The target is an archaeal PhoU domain-containing protein: MKSSETEIVLIADEKELKRHISKISKEMPHLNGILRDIEKVVTFSCSIAYDLEKRMREMDEKDEDSALCTRLKLARTLAYNSATSAAAIISLLAEYIKDKSAKVDGDYY

The starting nanobody, numbered sequentially along its chain: QVQLQESGGGLVQAGGSLRLSCAASGSSSSAAAVTWYRQAPGKQREWVATMFMLDKKDYASSVEGRFTLSRDNAKNTVYLQMNSLKPEDTAVYYCNLRKGNNDYWGQGTQVTVSS

Predicted structure:
Amino acid sequence: MKSSETEIVLIADEKELKRHISKISKEMPHLNGILRDIEKVVTFSCSIAYDLEKRMREMDEKDEDSALCTRLKLARTLAYNSATSAAAIISLLAEYIKDKSAKVDGDYY
Amino acid sequence: QVQLQESGGGLVQAGGSLRLSCAASGSSSSAAAVTWYRQAPGKQREWVATMFMLDKKDYASSVEGRFTLSRDNAKNTVYLQMNSLKPEDTAVYYCNLRKGNNDYWGQGTQVTVSS
Repeated sequence: MKSSETEIVLIADEKELKRHISKISKEMPHLNGILRDIEKVVTFSCSIAYDLEKRMREMDEKDEDSALCTRLKLARTLAYNSATSAAAIISLLAEYIKDKSAKVDGDYY
Repeated sequence: QVQLQESGGGLVQAGGSLRLSCAASGSSSSAAAVTWYRQAPGKQREWVATMFMLDKKDYASSVEGRFTLSRDNAKNTVYLQMNSLKPEDTAVYYCNLRKGNNDYWGQGTQVTVSS
């Protein structure tokens, strides 16, 4: 990210994600298939990262293979990055709709 | 660059409650997870609880049922509600934010539980 934005989305919640998808779906119903797929990527990637995190905590207690642990840390990072990237697509579309709605509202009356 | 600020620590009697806050500020983008750790004098740092994306939450067995994670997205803050506190919970509590390949840490907040 090259911009100097200061906003932090600490952790996306499921209600917020569904609300954004609903808004986009109403404005751009032809995207419903894509939106459904993006939501699955977010959900599935989060589940993978969650399971990896739990497994890695168990491995730390057993003094397991450090090369495997290093690989699992990378896999967890990639799963989280997949989830956040997919969620970012939803945010970009929601911001576009918000900007478009603001311009239309400003033009009326 | 992310900056974290923990707050809400203090001295409390056994059986009491405290709510810790971890407020994030700085550059934009989603955090994948926010984790609470604690460290008592002379001991190794111990994992306490993690809040993941989509409101998934996980707790160490020593605190499950007593500690509860929550958040306020408008304030970019994650909370740790600590109930039924025990002297064994005495530690400096640290907030960790995972963003991409980077971990960000707060300064820590002291929690002291007297008997």

All structures and binding changes here are computed predictions, not experimental observations.

Problem: How would you describe the predicted impact of S29->A/S30->T, both in the nanobody's CDR1, on binding?

Solution: Negligible, most likely. A29 gains a backbone hydrogen bond with target V9, while T30 only grazes target V9, L10 and T84, as serine did. These conservative changes seem to add little, so the starting design remains the parent, the design each round builds on and is compared with.

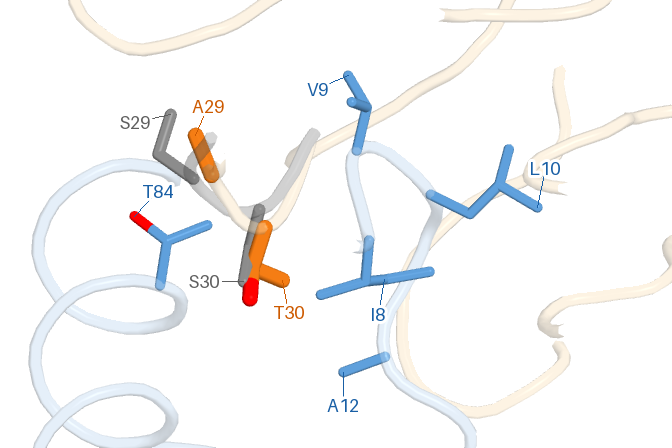
S29->A/S30->T near target V9, L10 and T84, with old side chains gray, new ones orange and target residues blue. In every panel, a dashed line is a polar contact in that particular model; the text follows the consensus of the predictions, so the two can differ.

Problem: Is S30->Y/M53->L predicted to strengthen binding?

Solution: No, it probably weakens it. In the parent, M53 of CDR2 nestles against target I11, C46, A83 and T84. The variant cannot be placed reliably. Branched leucine may fit less well than flexible methionine, or tyrosine may crowd CDR1; the pair does not tell us which.

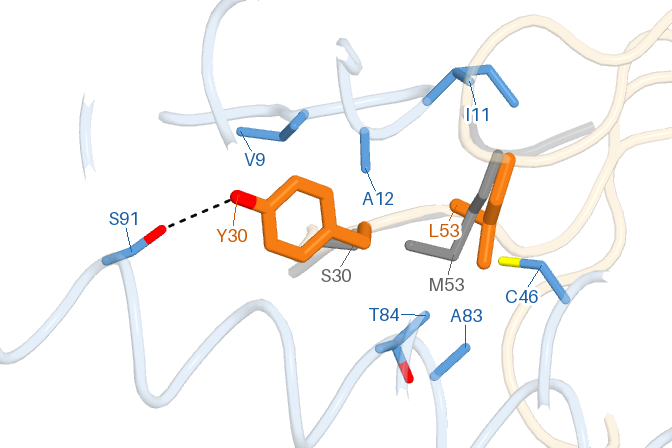
S30->Y/M53->L with target V9, I11, C46, A83 and T84.

Problem: Is the S27->K/K56->I variant expected to bind worse than the parent?

Solution: Yes, it is predicted to be worse. The parent's S27 brushes target I8, and its K56, in CDR2, lies against target Y50. Isoleucine offers less reach than lysine and no charge, but with no dependable model of the complex, the cause stays open.

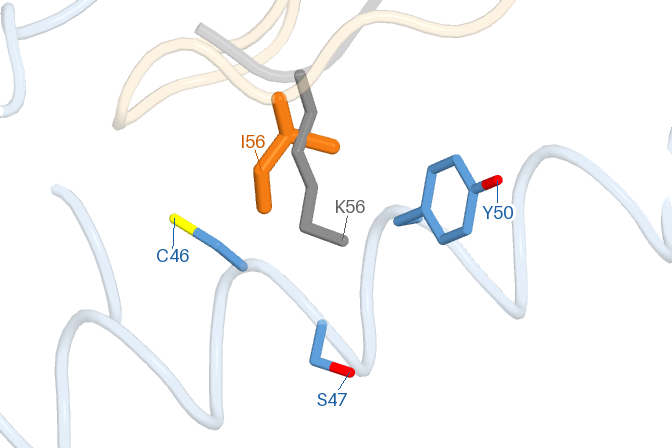
K56->I beside target C46, S47 and Y50.

Problem: Can S28->E/G100->Y be regarded as beneficial for predicted engagement of the target?

Solution: No, it is computed to be detrimental, and the binding position becomes uncertain. The parent's S28 skims target E5, and G100 in CDR3 skims target T77 and N81. Glutamate might repel E5, or tyrosine might need room that glycine left free.

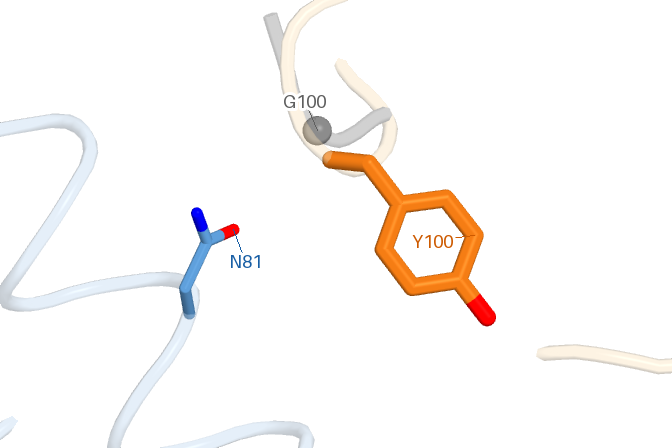
G100->Y near target N81, with the variant laid onto the earlier design's pose.

Problem: What is the predicted impact of V34->F/L97->E on binding?

Solution: Negligible, most likely. V34 in CDR1 rests on target L10 and I11, and L97 in CDR3 on L10; neither replacement keeps a steady contact. The nanobody shifts, losing A31's backbone bond with target L10, while its L54 gains one with target I11. Such gains may offset the losses. The parent stays.

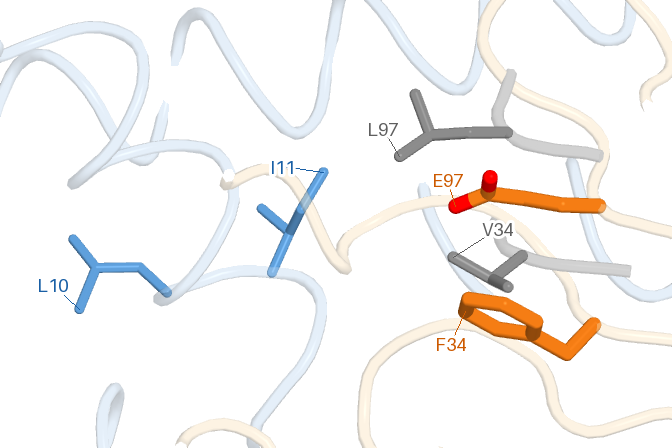
V34->F/L97->E with target L10 and I11.

Problem: Is D55->T/G100->N likely to strengthen binding?

Solution: No, it probably weakens it. D55 in CDR2 touches target D13, so removing that like-charge pairing looks attractive, yet the variant finds no trustworthy placement. Both losing pairs that replace the nanobody's G100 could reflect a need for glycine's flexibility, though neither isolates it.

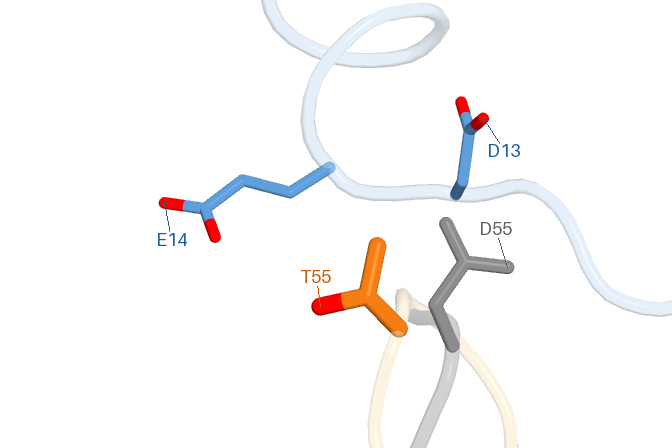
D55->T beside target D13 and E14.

Problem: Does the S28->T/S29->F variant bind worse than the parent in the prediction?

Solution: No, it comes out about equivalent. T28 brushes target E7 instead of E5, and F29 loses serine's light touch on target I8 and V9. The nanobody's A31 also loses its backbone bond with target L10, so the contacts do not explain the tie. Neither mutation is kept.

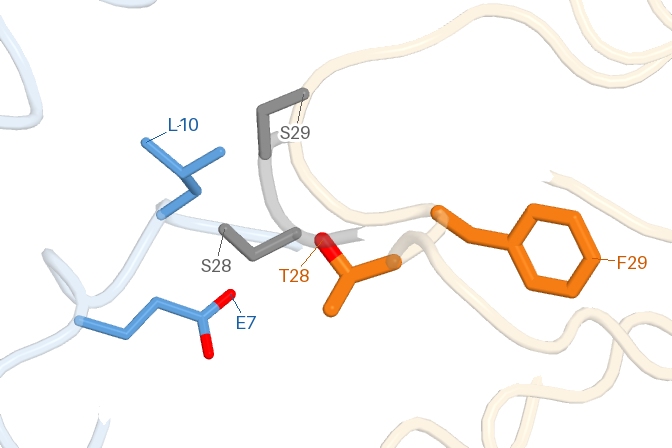
S28->T/S29->F near target E7 and L10, with the old binder laid onto the new pose.

Problem: Can S30->G/D58->I be regarded as beneficial for predicted engagement?

Solution: Yes, it is computed to be beneficial. In CDR2, D58 formed a salt bridge with target R57; I58 instead lies against Y50, E53 and K54 on the target's helix. Covering an aromatic ring and the carbon stems of charged side chains may be worth more than an exposed ion pair. G30 makes only glancing contacts but may loosen CDR1. Both mutations enter the new parent.

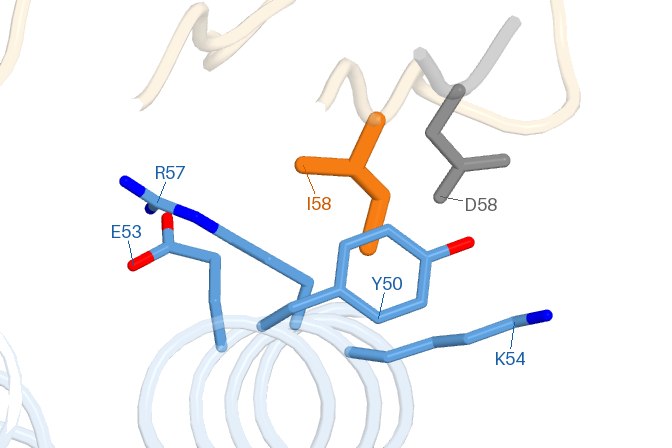
D58->I with target Y50, E53, K54 and R57.

Problem: How would you describe the predicted impact of S27->G/A31->Q?

Solution: Strongly positive, most likely. The nanobody's A31 made a backbone hydrogen bond to target Y80. Q31 instead bonds to the backbone of target V9 and A12 and leans on T84, its long amide plausibly tying the target's loop and helix to CDR1. The nanobody's T50 also gains a hydrogen bond to target E53. Position 27 has no steady contact before or after, though glycine could help indirectly. Both are carried forward.

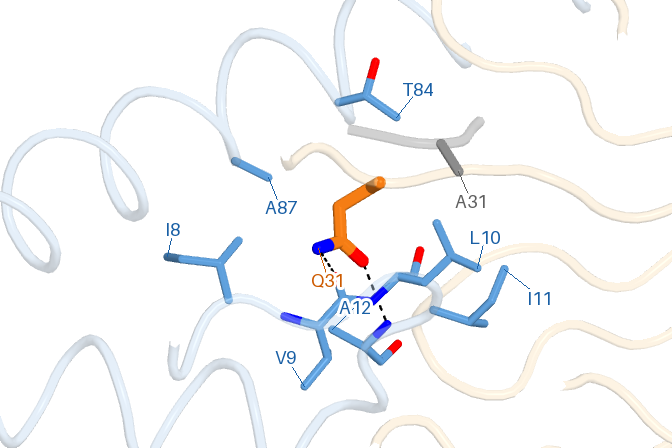
A31->Q with target V9, A12 and T84, with the old binder laid onto the new pose.

Problem: Is S28->H/K56->R predicted to strengthen binding?

Solution: No, it probably weakens it greatly. H28 newly touches target L10, and R56 keeps lysine's contact with target Y50 while adding a salt bridge to E14 and a hydrogen bond to S47. However, the nanobody's A32 loses its backbone bond to target Y80, and its R98 approaches the like-charged target R76. These changes hardly explain so large a drop; extra contacts need not mean a better design.

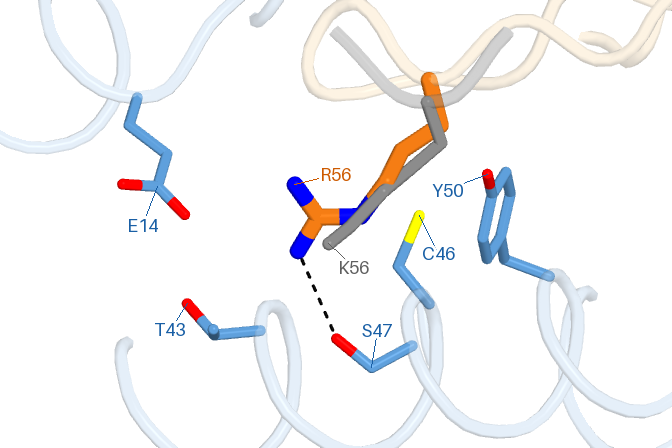
K56->R with target E14, S47 and Y50.

Problem: Is the F52->M/D103->E variant expected to bind worse than the parent?

Solution: No, it is predicted to be better. M52 in CDR2 meets the same target residues as phenylalanine: A49, Y50, E53, R76 and Y80. A flexible chain may settle between these helices more comfortably than a rigid ring. Position 103 in CDR3 has no steady contact either way, but the nanobody's R98 now rests against target R76 despite their like charges, so an indirect effect is possible. Both mutations join the parent.

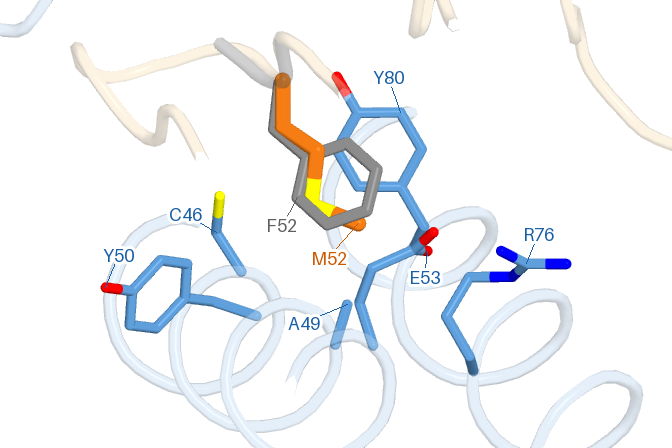
F52->M among target A49, Y50, E53, R76 and Y80.

Problem: Can G27->A/G30->A be regarded as beneficial for predicted engagement?

Solution: No, it is computed to be detrimental. Position 27 still makes no steady contact, while A30 presses on target A12, where glycine only grazed V9 and L10. The nanobody's Q31 loses its bonds to target V9 and A12 and its contact with T84. Even added methyl groups may disturb the loop shape that positions the glutamine.

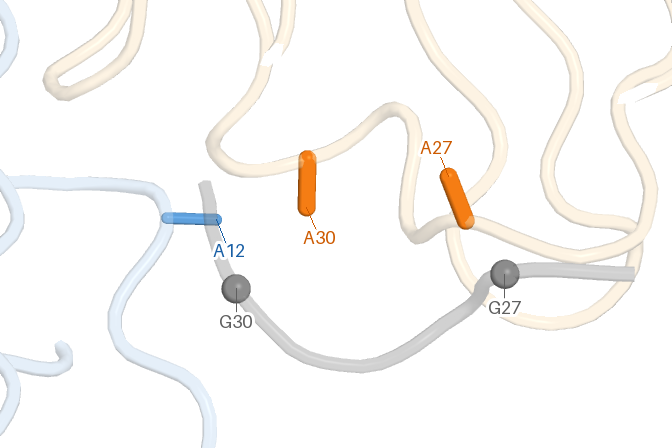
G27->A/G30->A near target A12, with the old binder laid onto the new pose.

Problem: What is the predicted impact of Q31->A/I58->D on binding?

Solution: Strongly negative, most likely. Both positions revert to their starting residues. A31 merely skims target L10 and I11, without glutamine's hydrogen bonds, and neighbouring A32 loses its backbone bonds to target L10 and Y80. D58 regains the salt bridge with target R57 and bonds to Y50, but leaves E53 and K54. This supports keeping the nanobody's Q31 and I58, without dividing the credit.

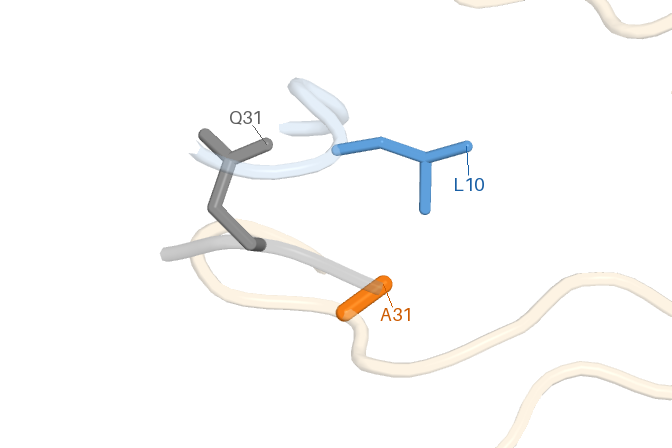
Q31->A near target L10, with the old binder laid onto the new pose.

Problem: Is G30->S/M53->P likely to strengthen binding?

Solution: No, it probably weakens it greatly. M53 touches target V42, Y80 and T84 and makes a backbone hydrogen bond to Y80. Proline, shorter and lacking a backbone NH, touches C46 and Y80 without that bond. S30 contacts the target only lightly, but neighbouring Q31 again loses its hold on target V9, A12 and T84, so either mutation could be responsible.

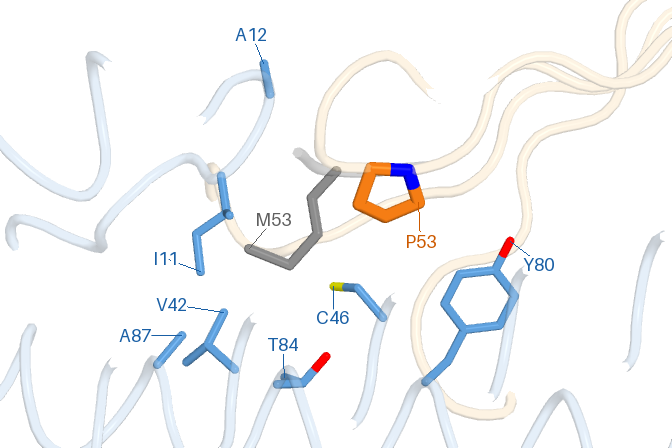
M53->P with target V42, C46, Y80 and T84.

Problem: Is the G30->D/A32->D variant expected to bind worse than the parent?

Solution: Yes, it is predicted to be far worse. A32 lay against target L10 and made backbone bonds to L10 and Y80; D32 only rests on Y80, and its charge probably suits these greasy neighbours poorly. D30 just brushes target T84. Once more, the nanobody's Q31 loses its anchoring in a variant that replaces G30.

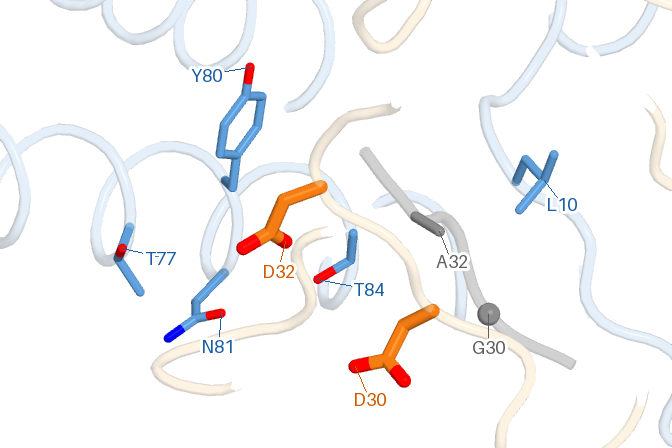
G30->D/A32->D with target L10, Y80 and T84.

Problem: Can T50->K/M53->I be regarded as beneficial for predicted engagement?

Solution: No, it is computed to be highly detrimental, and no convincing placement emerges. T50 in CDR2 hydrogen-bonds to target E53; lysine complements that charge but may be too long. Branched isoleucine may also fit poorly where methionine meets target V42, Y80 and T84. The parent stands.

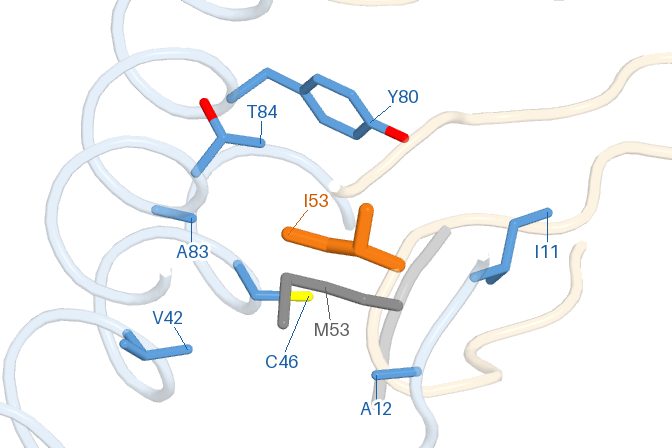
M53->I with target V42, C46, Y80 and T84.

The best design overall comes from round 11 and carries S27->G/S30->G/A31->Q/F52->M/D58->I/D103->E. It is predicted to bind far better than the start, with a confidently modelled interface.

Its sequence is: QVQLQESGGGLVQAGGSLRLSCAASGGSSGQAAVTWYRQAPGKQREWVATMMMLDKKIYASSVEGRFTLSRDNAKNTVYLQMNSLKPEDTAVYYCNLRKGNNEYWGQGTQVTVSS

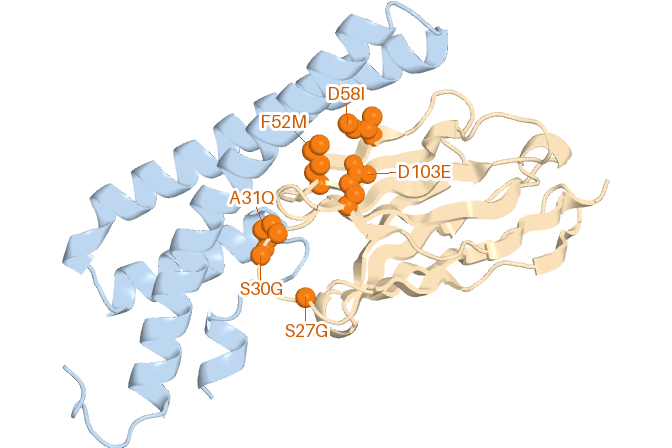
The whole final complex, with the target pale blue, the binder pale orange and side chains that differ from the start as orange spheres.

What does this target want from a binder? Along its loop from V9 to D13, the predictions favor hydrogen bonds to the backbone, supplied by the nanobody's Q31, A32, L54 and R71. That means a long polar side chain at 31 and a small nonpolar one at 32, with glycine at 30, and perhaps 27, apparently letting CDR1 take the necessary shape.

Against the target's helices, they favor a largely hydrophobic CDR2: flexible methionines at 52 and 53 around target Y80, leucine at 54 against target T43 and C46, and isoleucine at 58 over target Y50. The nanobody's short polar T50 pairs with target E53.

The predictions argue against adding side chains at 30 once Q31 is present, putting charge at 32, replacing M53, K56 or G100, and trading the hydrophobic contact at 58 for a salt bridge. Since every round changes two residues, these preferences remain inferences from pairs.